# A nanobody against bis(5'-nucleosyl)-tetraphosphatase

A tryptophan sits on a strand near the C-terminus of the asymmetrical bis(5'-nucleosyl)-tetraphosphatase from Endomicrobiia, close to an acidic loop. This enzyme is our target, and the binder is a nanobody.

Target sequence: MLKEFSCGAVVYKVESGQPVFLLVFSKRNGNWGFPKGHIESGETEKSAAKREIFEETGISEIEFVGNFRAEDTYIISGALKETKDKPVEKHSVYFLAKALIETEKYDVNEISEVAWFNKADAKNKLSFENQKKMLELANEAIIKTEGI

Starting nanobody: QVQLVESGGGSVQAGGSLRLSCAASGNTSSGIAMGWFRQGPGKEREGVASIGWSGGRTYYTDSVKGRFTISQDNAKNTIYLQMNSLKPEDTAMYFCAGRFRDRISPLSYLDRIYWGRGTQVTVSS

The two are predicted to dock like this:
Amino acid sequence: MLKEFSCGAVVYKVESGQPVFLLVFSKRNGNWGFPKGHIESGETEKSAAKREIFEETGISEIEFVGNFRAEDTYIISGALKETKDKPVEKHSVYFLAKALIETEKYDVNEISEVAWFNKADAKNKLSFENQKKMLELANEAIIKTEGI
Amino acid sequence: QVQLVESGGGSVQAGGSLRLSCAASGNTSSGIAMGWFRQGPGKEREGVASIGWSGGRTYYTDSVKGRFTISQDNAKNTIYLQMNSLKPEDTAMYFCAGRFRDRISPLSYLDRIYWGRGTQVTVSS
């Protein structure tokens, strides 16, 4: 079975002593999710995640937090030229990233809604149980790391 | 809740200059960034330049770097696009856009894009 590899992150900031999470809306899929995208040739997992966060949200000043690395694997229809309309095993890796500075840059032609949610709102926006579980794991790691 | 109004479009010969203005009105205190997009004949809309609401970083698409300058009024409700060394390929409808943050609930925000109606720029040979 063909394979596709993506990297992204649970992106957060701390506001009023609470974690606040960044989600992006995919018009293609009609759902909210974490920023992620396909790994390009010559990239590490973290460099791909950092590039995808910037491309989707404009945020470039991030810090990867702890040893947080979560994997998600599922079977879908392929999205790349080589895999289009074929079953593929999708491997997604998520890091935990603290946003250090929000960017004022916005240069995408596709309209993706970008929003910051407290945990309860983020959980309600996420469509899939694996994403909700990942949010909970990330929240626990944030609380420990930030001492909140 | 935000209105964006462009001005300064028109016709000019190649090599000439134009200055576009975009004034924001309404609930502008939640602004994040503003910028310019353009759509030429038979082309998709593309980003041209953007600037952060509080004097943040600027961005330019490669085809206009060194020729166009985006700037912001001290009142922070108006942005400008100074367009120098204009070329026929700069001919397009130019749209102002602004990203503003809507509060959904405590600690939850949605960034929305508001658009102006556009102003035509035509560069003749």

The structures and effects here all come from computation, and none is confirmed by experiment. Numbering is sequential along each chain rather than by an antibody scheme. Each variant is built on and compared with the template, the best design so far.

## The middle of CDR3

What does serine in place of the binder's Tyr109 do? The starting design has no reliable pose, so the tyrosine has no known contacts.

Result: The mutation is expected to hurt. The pose remains uncertain, leaving no contacts to explain the drop.

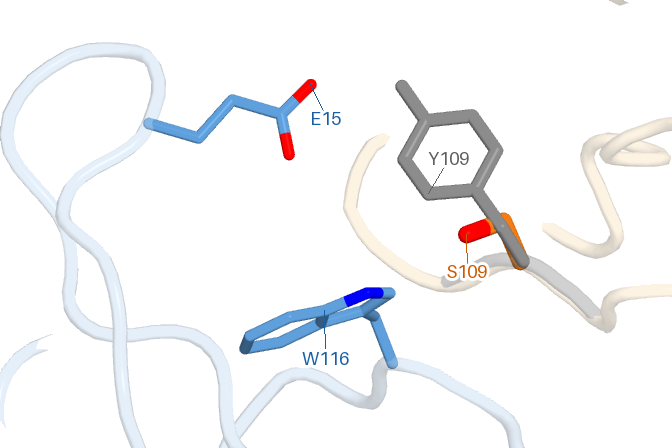
Serine in place of Tyr109 near the target's Glu15 and Trp116, with the old side chain gray, the new one orange and target residues blue. In every panel, a dashed line is a polar contact in that particular model; some don't hold up in repeat predictions, and the text doesn't count them.

What about arginine in place of the same unplaced Tyr109?

Result: Predicted affinity rises, and this variant becomes the template. Arg109 lies against the target's Trp116, forms a backbone-to-backbone hydrogen bond with it and makes a salt bridge with Glu15. A long, positive side chain probably suits this mix of aromatic and acidic surface, despite the target's nearby Lys13.

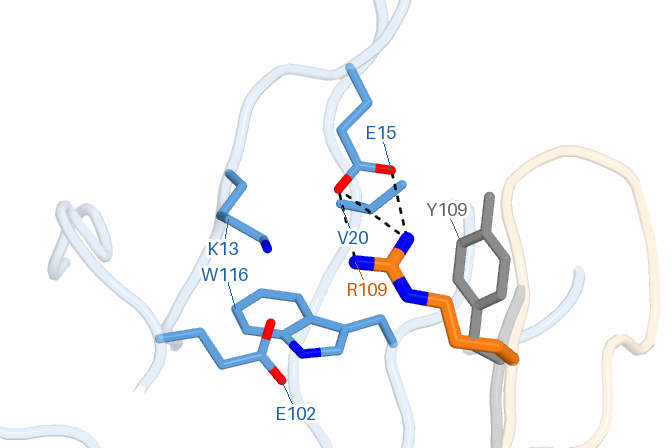
Arginine in place of Tyr109, with the target's Lys13, Glu15, Val20, Glu102 and Trp116.

How do glycine in place of Leu107 and asparagine in place of Ser108 fare? The leucine touches the target's Gln18 and Val20. The serine rests on its Phe117 and Asp121, hydrogen bonding to Asp121 and the Asn118 backbone.

Result: The modelled interaction gets much weaker, and no dependable pose remains. Lost packing at 107 or crowding at 108 could be responsible.

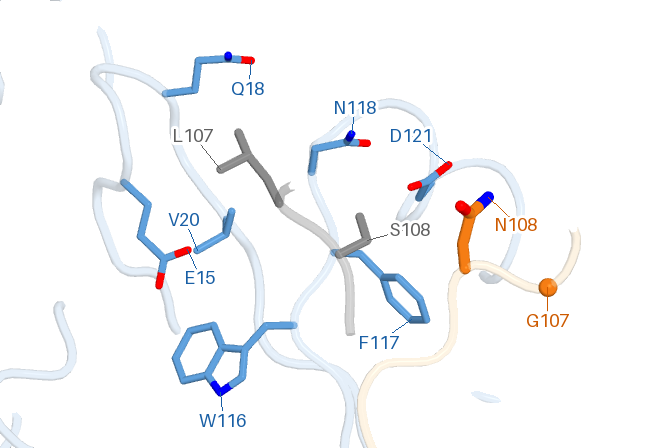
Glycine in place of Leu107 and asparagine in place of Ser108, laid onto the template's pose near the target's Gln18, Val20, Phe117 and Asp121.

What happens with threonine in place of Leu107 and glutamate in place of Asp111? The leucine contacts the target's Gln18 and Val20, while the aspartate packs and pairs backbones with Val114, near the like-charged Glu102.

Result: Predicted affinity falls sharply, and the pose becomes unreliable. Threonine offers less nonpolar surface and glutamate may push its charge toward Glu102, but their effects cannot be separated.

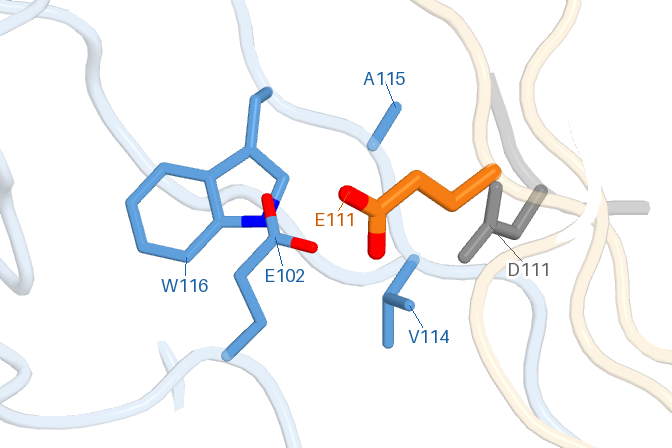
Glutamate in place of Asp111, with the target's Glu102, Val114, Ala115 and Trp116.

## Contacts from CDR1 and CDR3

What comes of phenylalanine in place of Ala33 and valine in place of Leu110? The alanine, in CDR1, touches the target's Tyr106, and the leucine sits against its Trp32 and Ala115.

Result: The pair is expected to help, and both mutations enter the template. Phe33 still meets Tyr106, while Val110 keeps the leucine's partners and adds Phe117. The binder's Trp115 gains the target's Ile111, and the binder's Ile104 largely loses Phe117. Better nonpolar fit is plausible at either mutated site.

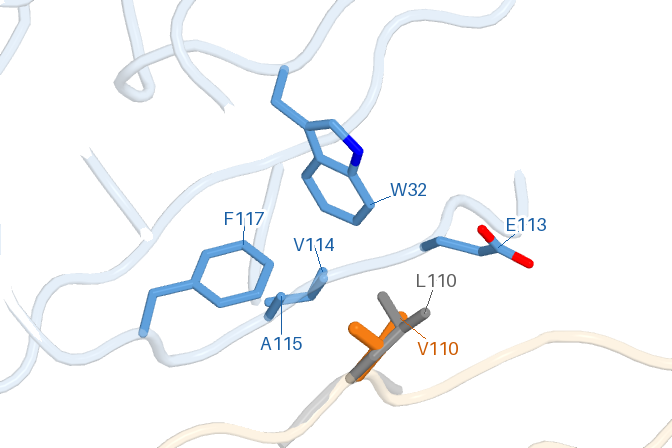
Valine in place of Leu110, with the target's Trp32, Glu113, Val114, Ala115 and Phe117.

What if asparagine goes in place of both Arg109 and Val110? The arginine still holds the target's Trp116, with its salt bridge now to Glu102. The valine contacts Trp32, Ala115 and Phe117.

Result: The modelled interaction weakens greatly, with no trustworthy pose. A short amide probably substitutes poorly for either a long cation or a nonpolar side chain.

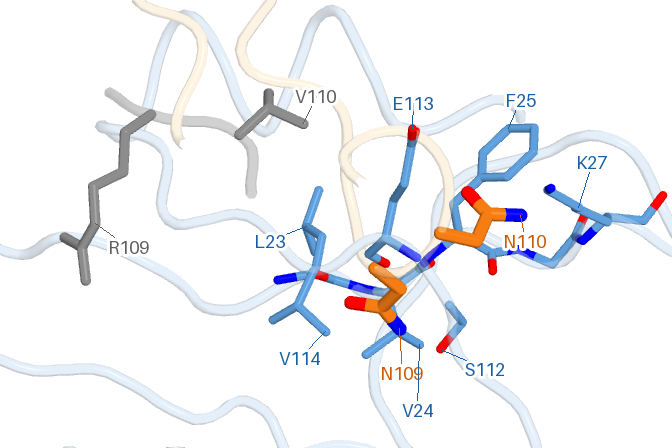
Asparagine in place of Arg109 and Val110, laid onto the template's pose, with target residues Leu23 to Lys27 and Ser112 to Val114.

How does tyrosine in place of Arg99 perform? This binder arginine hydrogen bonds to the backbone of the target's Ser112.

Result: Predicted affinity falls steeply, and the binder has no settled position. A rigid ring likely cannot reproduce the arginine's reach and hydrogen bonding.

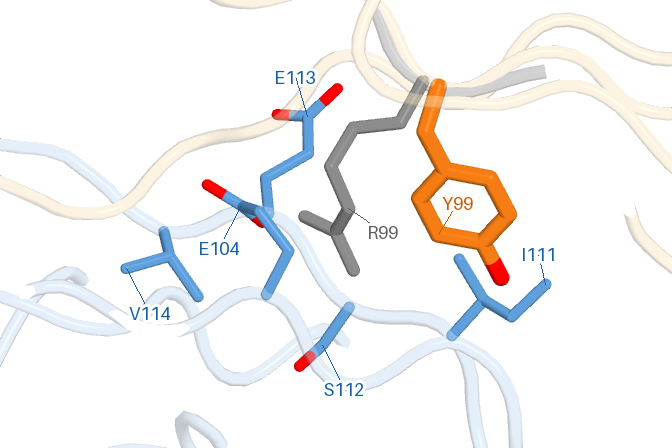
Tyrosine in place of Arg99, laid onto the template's pose near the target's Glu104, Ile111 and Ser112.

What do alanine in place of Arg109 and leucine in place of Arg112 do? The first arginine engages the target's Trp116 and Glu102, and the second leans on Glu113.

Result: Together they are expected to hurt badly, and the pose is no longer reliable. Removing positive charges facing an acidic surface is a likely cause, though each mutation's share is unknown.

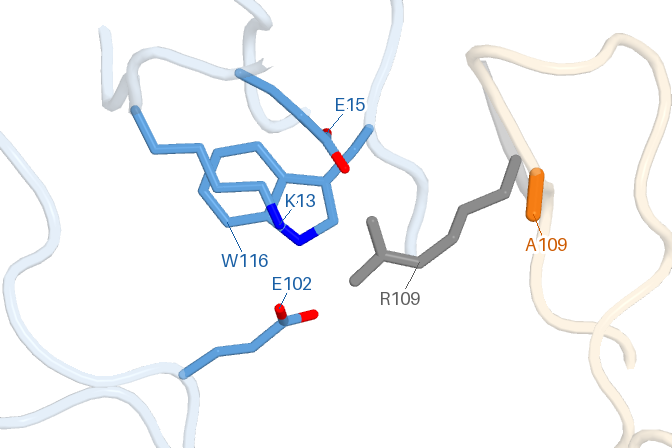
Alanine in place of Arg109, laid onto the template's pose near the target's Lys13, Glu15, Glu102 and Trp116.

## CDR3 around the target's Val20 and Asp121

What follows from aspartate in place of Ser105 and methionine in place of Leu107? The serine hydrogen bonds to the target's Asp121, and the leucine now touches Glu15, Gln18 and Asn118.

Result: The modelled interaction gets far weaker and lacks a credible pose. The new aspartate may repel Asp121, although the methionine could also contribute.

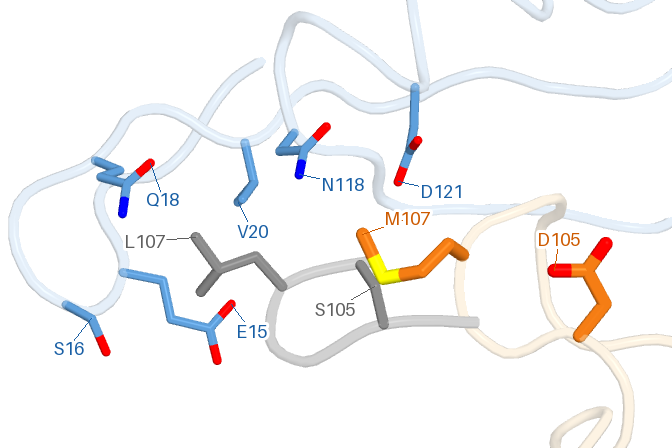
Methionine in place of Leu107 and aspartate in place of Ser105, laid onto the template's pose near the target's Glu15, Gln18, Asn118 and Asp121.

How about valine in place of Leu107 and alanine in place of Ile113? The leucine lies among the target's Glu15, Gln18 and Asn118, and the isoleucine touches its Ile111.

Result: Predicted affinity rises substantially, making this the template. Val107 settles on the target's Val20. Ala113 keeps Ile111, adds Glu113 and hydrogen bonds to that glutamate through its own backbone.

Smaller side chains may let the loop sit closer, though neither mutation is tested alone. The gain comes even as the binder's Arg101 loses a salt bridge to Glu102 and its Arg45 approaches the target's Lys27. The binder's Asp111 also moves away from Glu102, perhaps easing repulsion.

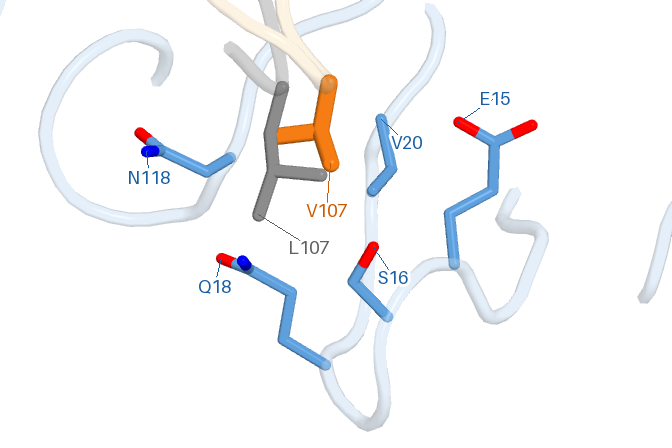
Valine in place of Leu107, with the target's Glu15, Ser16, Gln18, Val20 and Asn118.

What is the effect of phenylalanine in place of Ser29 and asparagine in place of Ser108? The binder's Ser29 has no consistent partner. Its Ser108 rests on the target's Phe117 and hydrogen bonds to Asp121 and the Asn118 backbone.

Result: The combination is expected to hurt considerably, and no clear pose emerges. Suspicion falls on the asparagine, which alters an established contact, but the phenylalanine could disturb CDR1.

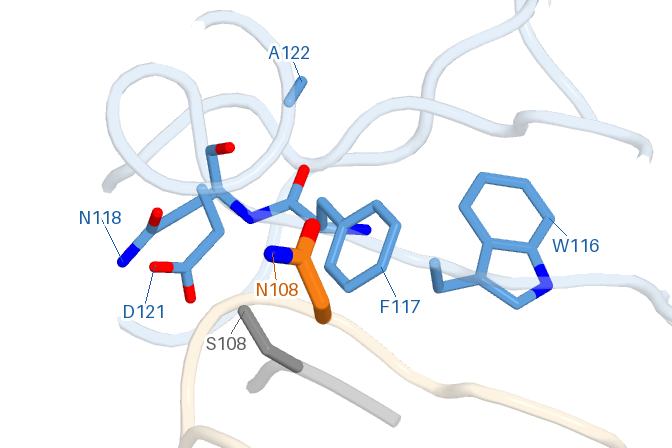
Asparagine in place of Ser108, laid onto the template's pose near the target's Phe117, Asn118 and Asp121.

What if asparagine in place of Ser108 comes with valine in place of Ile32? The serine has the same partners, and the isoleucine touches the target's Glu104.

Result: Predicted affinity falls a long way. Asn108 keeps the serine's contacts, Val32 shifts to the target's Tyr106, and the binder's Arg99 stops packing against Ile111. These modest changes do not readily explain so large a drop.

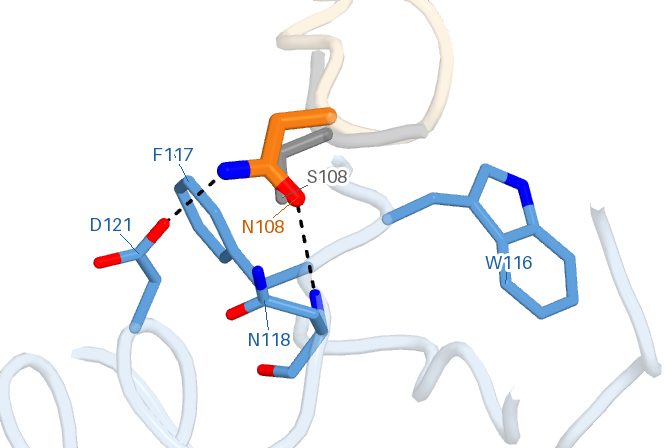
Asparagine in place of Ser108, with the target's Trp116, Phe117, Asn118 and Asp121.

## CDR3 along the target's Trp116 and Phe117

What does valine in place of Ser108 do alone? The serine sits on the target's Phe117, hydrogen bonded to Asn118 and Asp121.

Result: The modelled interaction becomes much weaker, and the pose is uncertain. Valine lacks a hydroxyl and adds bulk, so this spot probably prefers a small hydrogen bond donor.

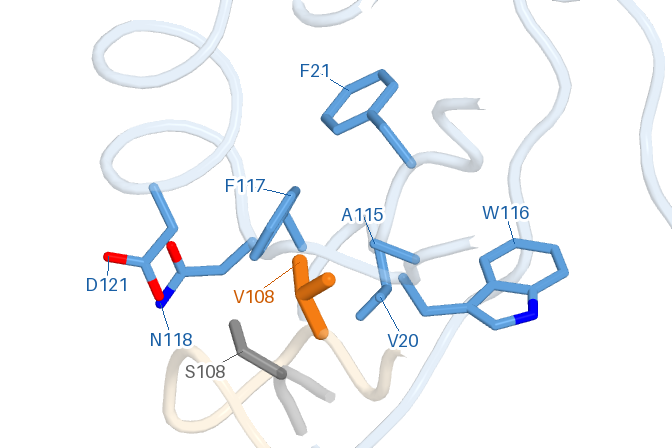
Valine in place of Ser108, laid onto the template's pose near the target's Phe117, Asn118 and Asp121.

And valine in place of Arg109, which lies along the target's Trp116 and pairs with Glu102?

Result: This is expected to hurt severely, with no convincing pose. Valine could still make the backbone hydrogen bond, which suggests that arginine's length and charge are what matter.

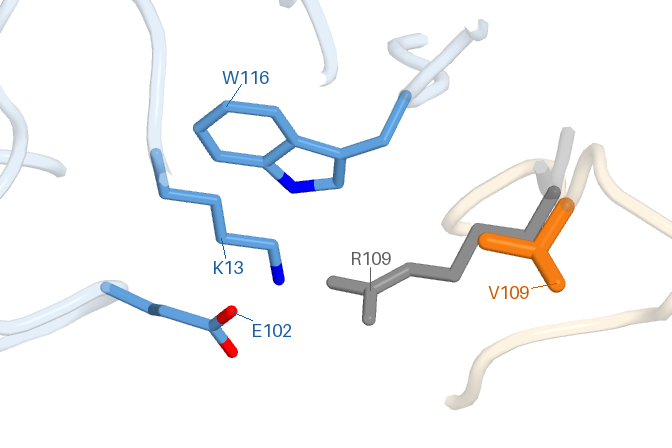
Valine in place of Arg109, with the target's Lys13, Glu102 and Trp116.

How do leucine in place of Ile104 and asparagine in place of Ser108 fare? The isoleucine only grazes the target's Phe117, while the serine contacts Phe117, Asn118 and Asp121.

Result: Predicted affinity falls heavily, and the binder cannot be placed reliably. Every variant with Asn108 does poorly, hinting that it is too large, though it always comes with another mutation.

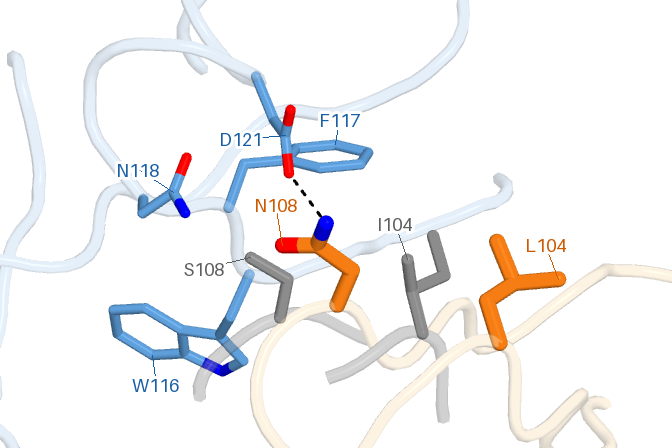
Asparagine in place of Ser108 and leucine in place of Ile104, with the target's Trp116, Phe117, Asn118 and Asp121.

## What the target wants

The best design carries Phe33, Val107, Arg109, Val110 and Ala113. Its predicted affinity is far above the start's, and its modelled interface is moderately confident.

Best design: QVQLVESGGGSVQAGGSLRLSCAASGNTSSGIFMGWFRQGPGKEREGVASIGWSGGRTYYTDSVKGRFTISQDNAKNTIYLQMNSLKPEDTAMYFCAGRFRDRISPVSRVDRAYWGRGTQVTVSS

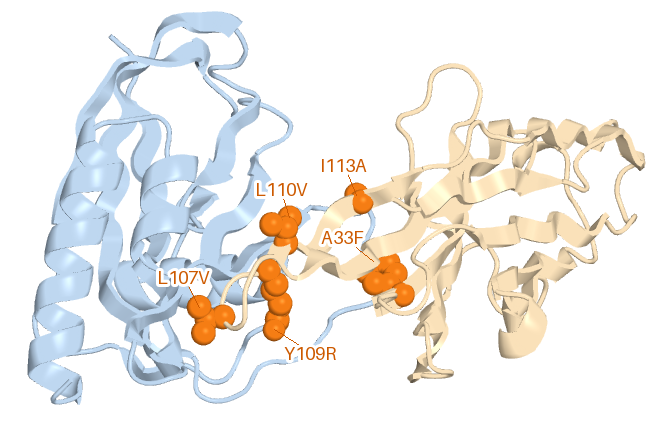
The whole complex, with the target pale blue, the binder pale orange and side chains that differ from the start as orange spheres.

The predictions favor a CDR3 that pairs its backbone with the target's Val114 and Trp116. Single mutations give the firmest guidance: arginine at binder position 109 for the target's Trp116 and Glu102, serine at 108 for Asn118 and Asp121, and arginine at 99 for Ser112.

Paired mutations suggest compact nonpolar residues at binder positions 107, facing the target's Val20, and 110, facing Trp32, Ala115 and Phe117. They also favor alanine at 113 and phenylalanine at 33, which join the binder's Phe37 and Trp115 around the target's Ile111.

The predictions argue against short or uncharged replacements for the binder's Arg109, larger side chains at 108 and tyrosine at 99. More tentatively, they discourage polar residues at 107 and 110, and added negative charge facing the target's Asp121.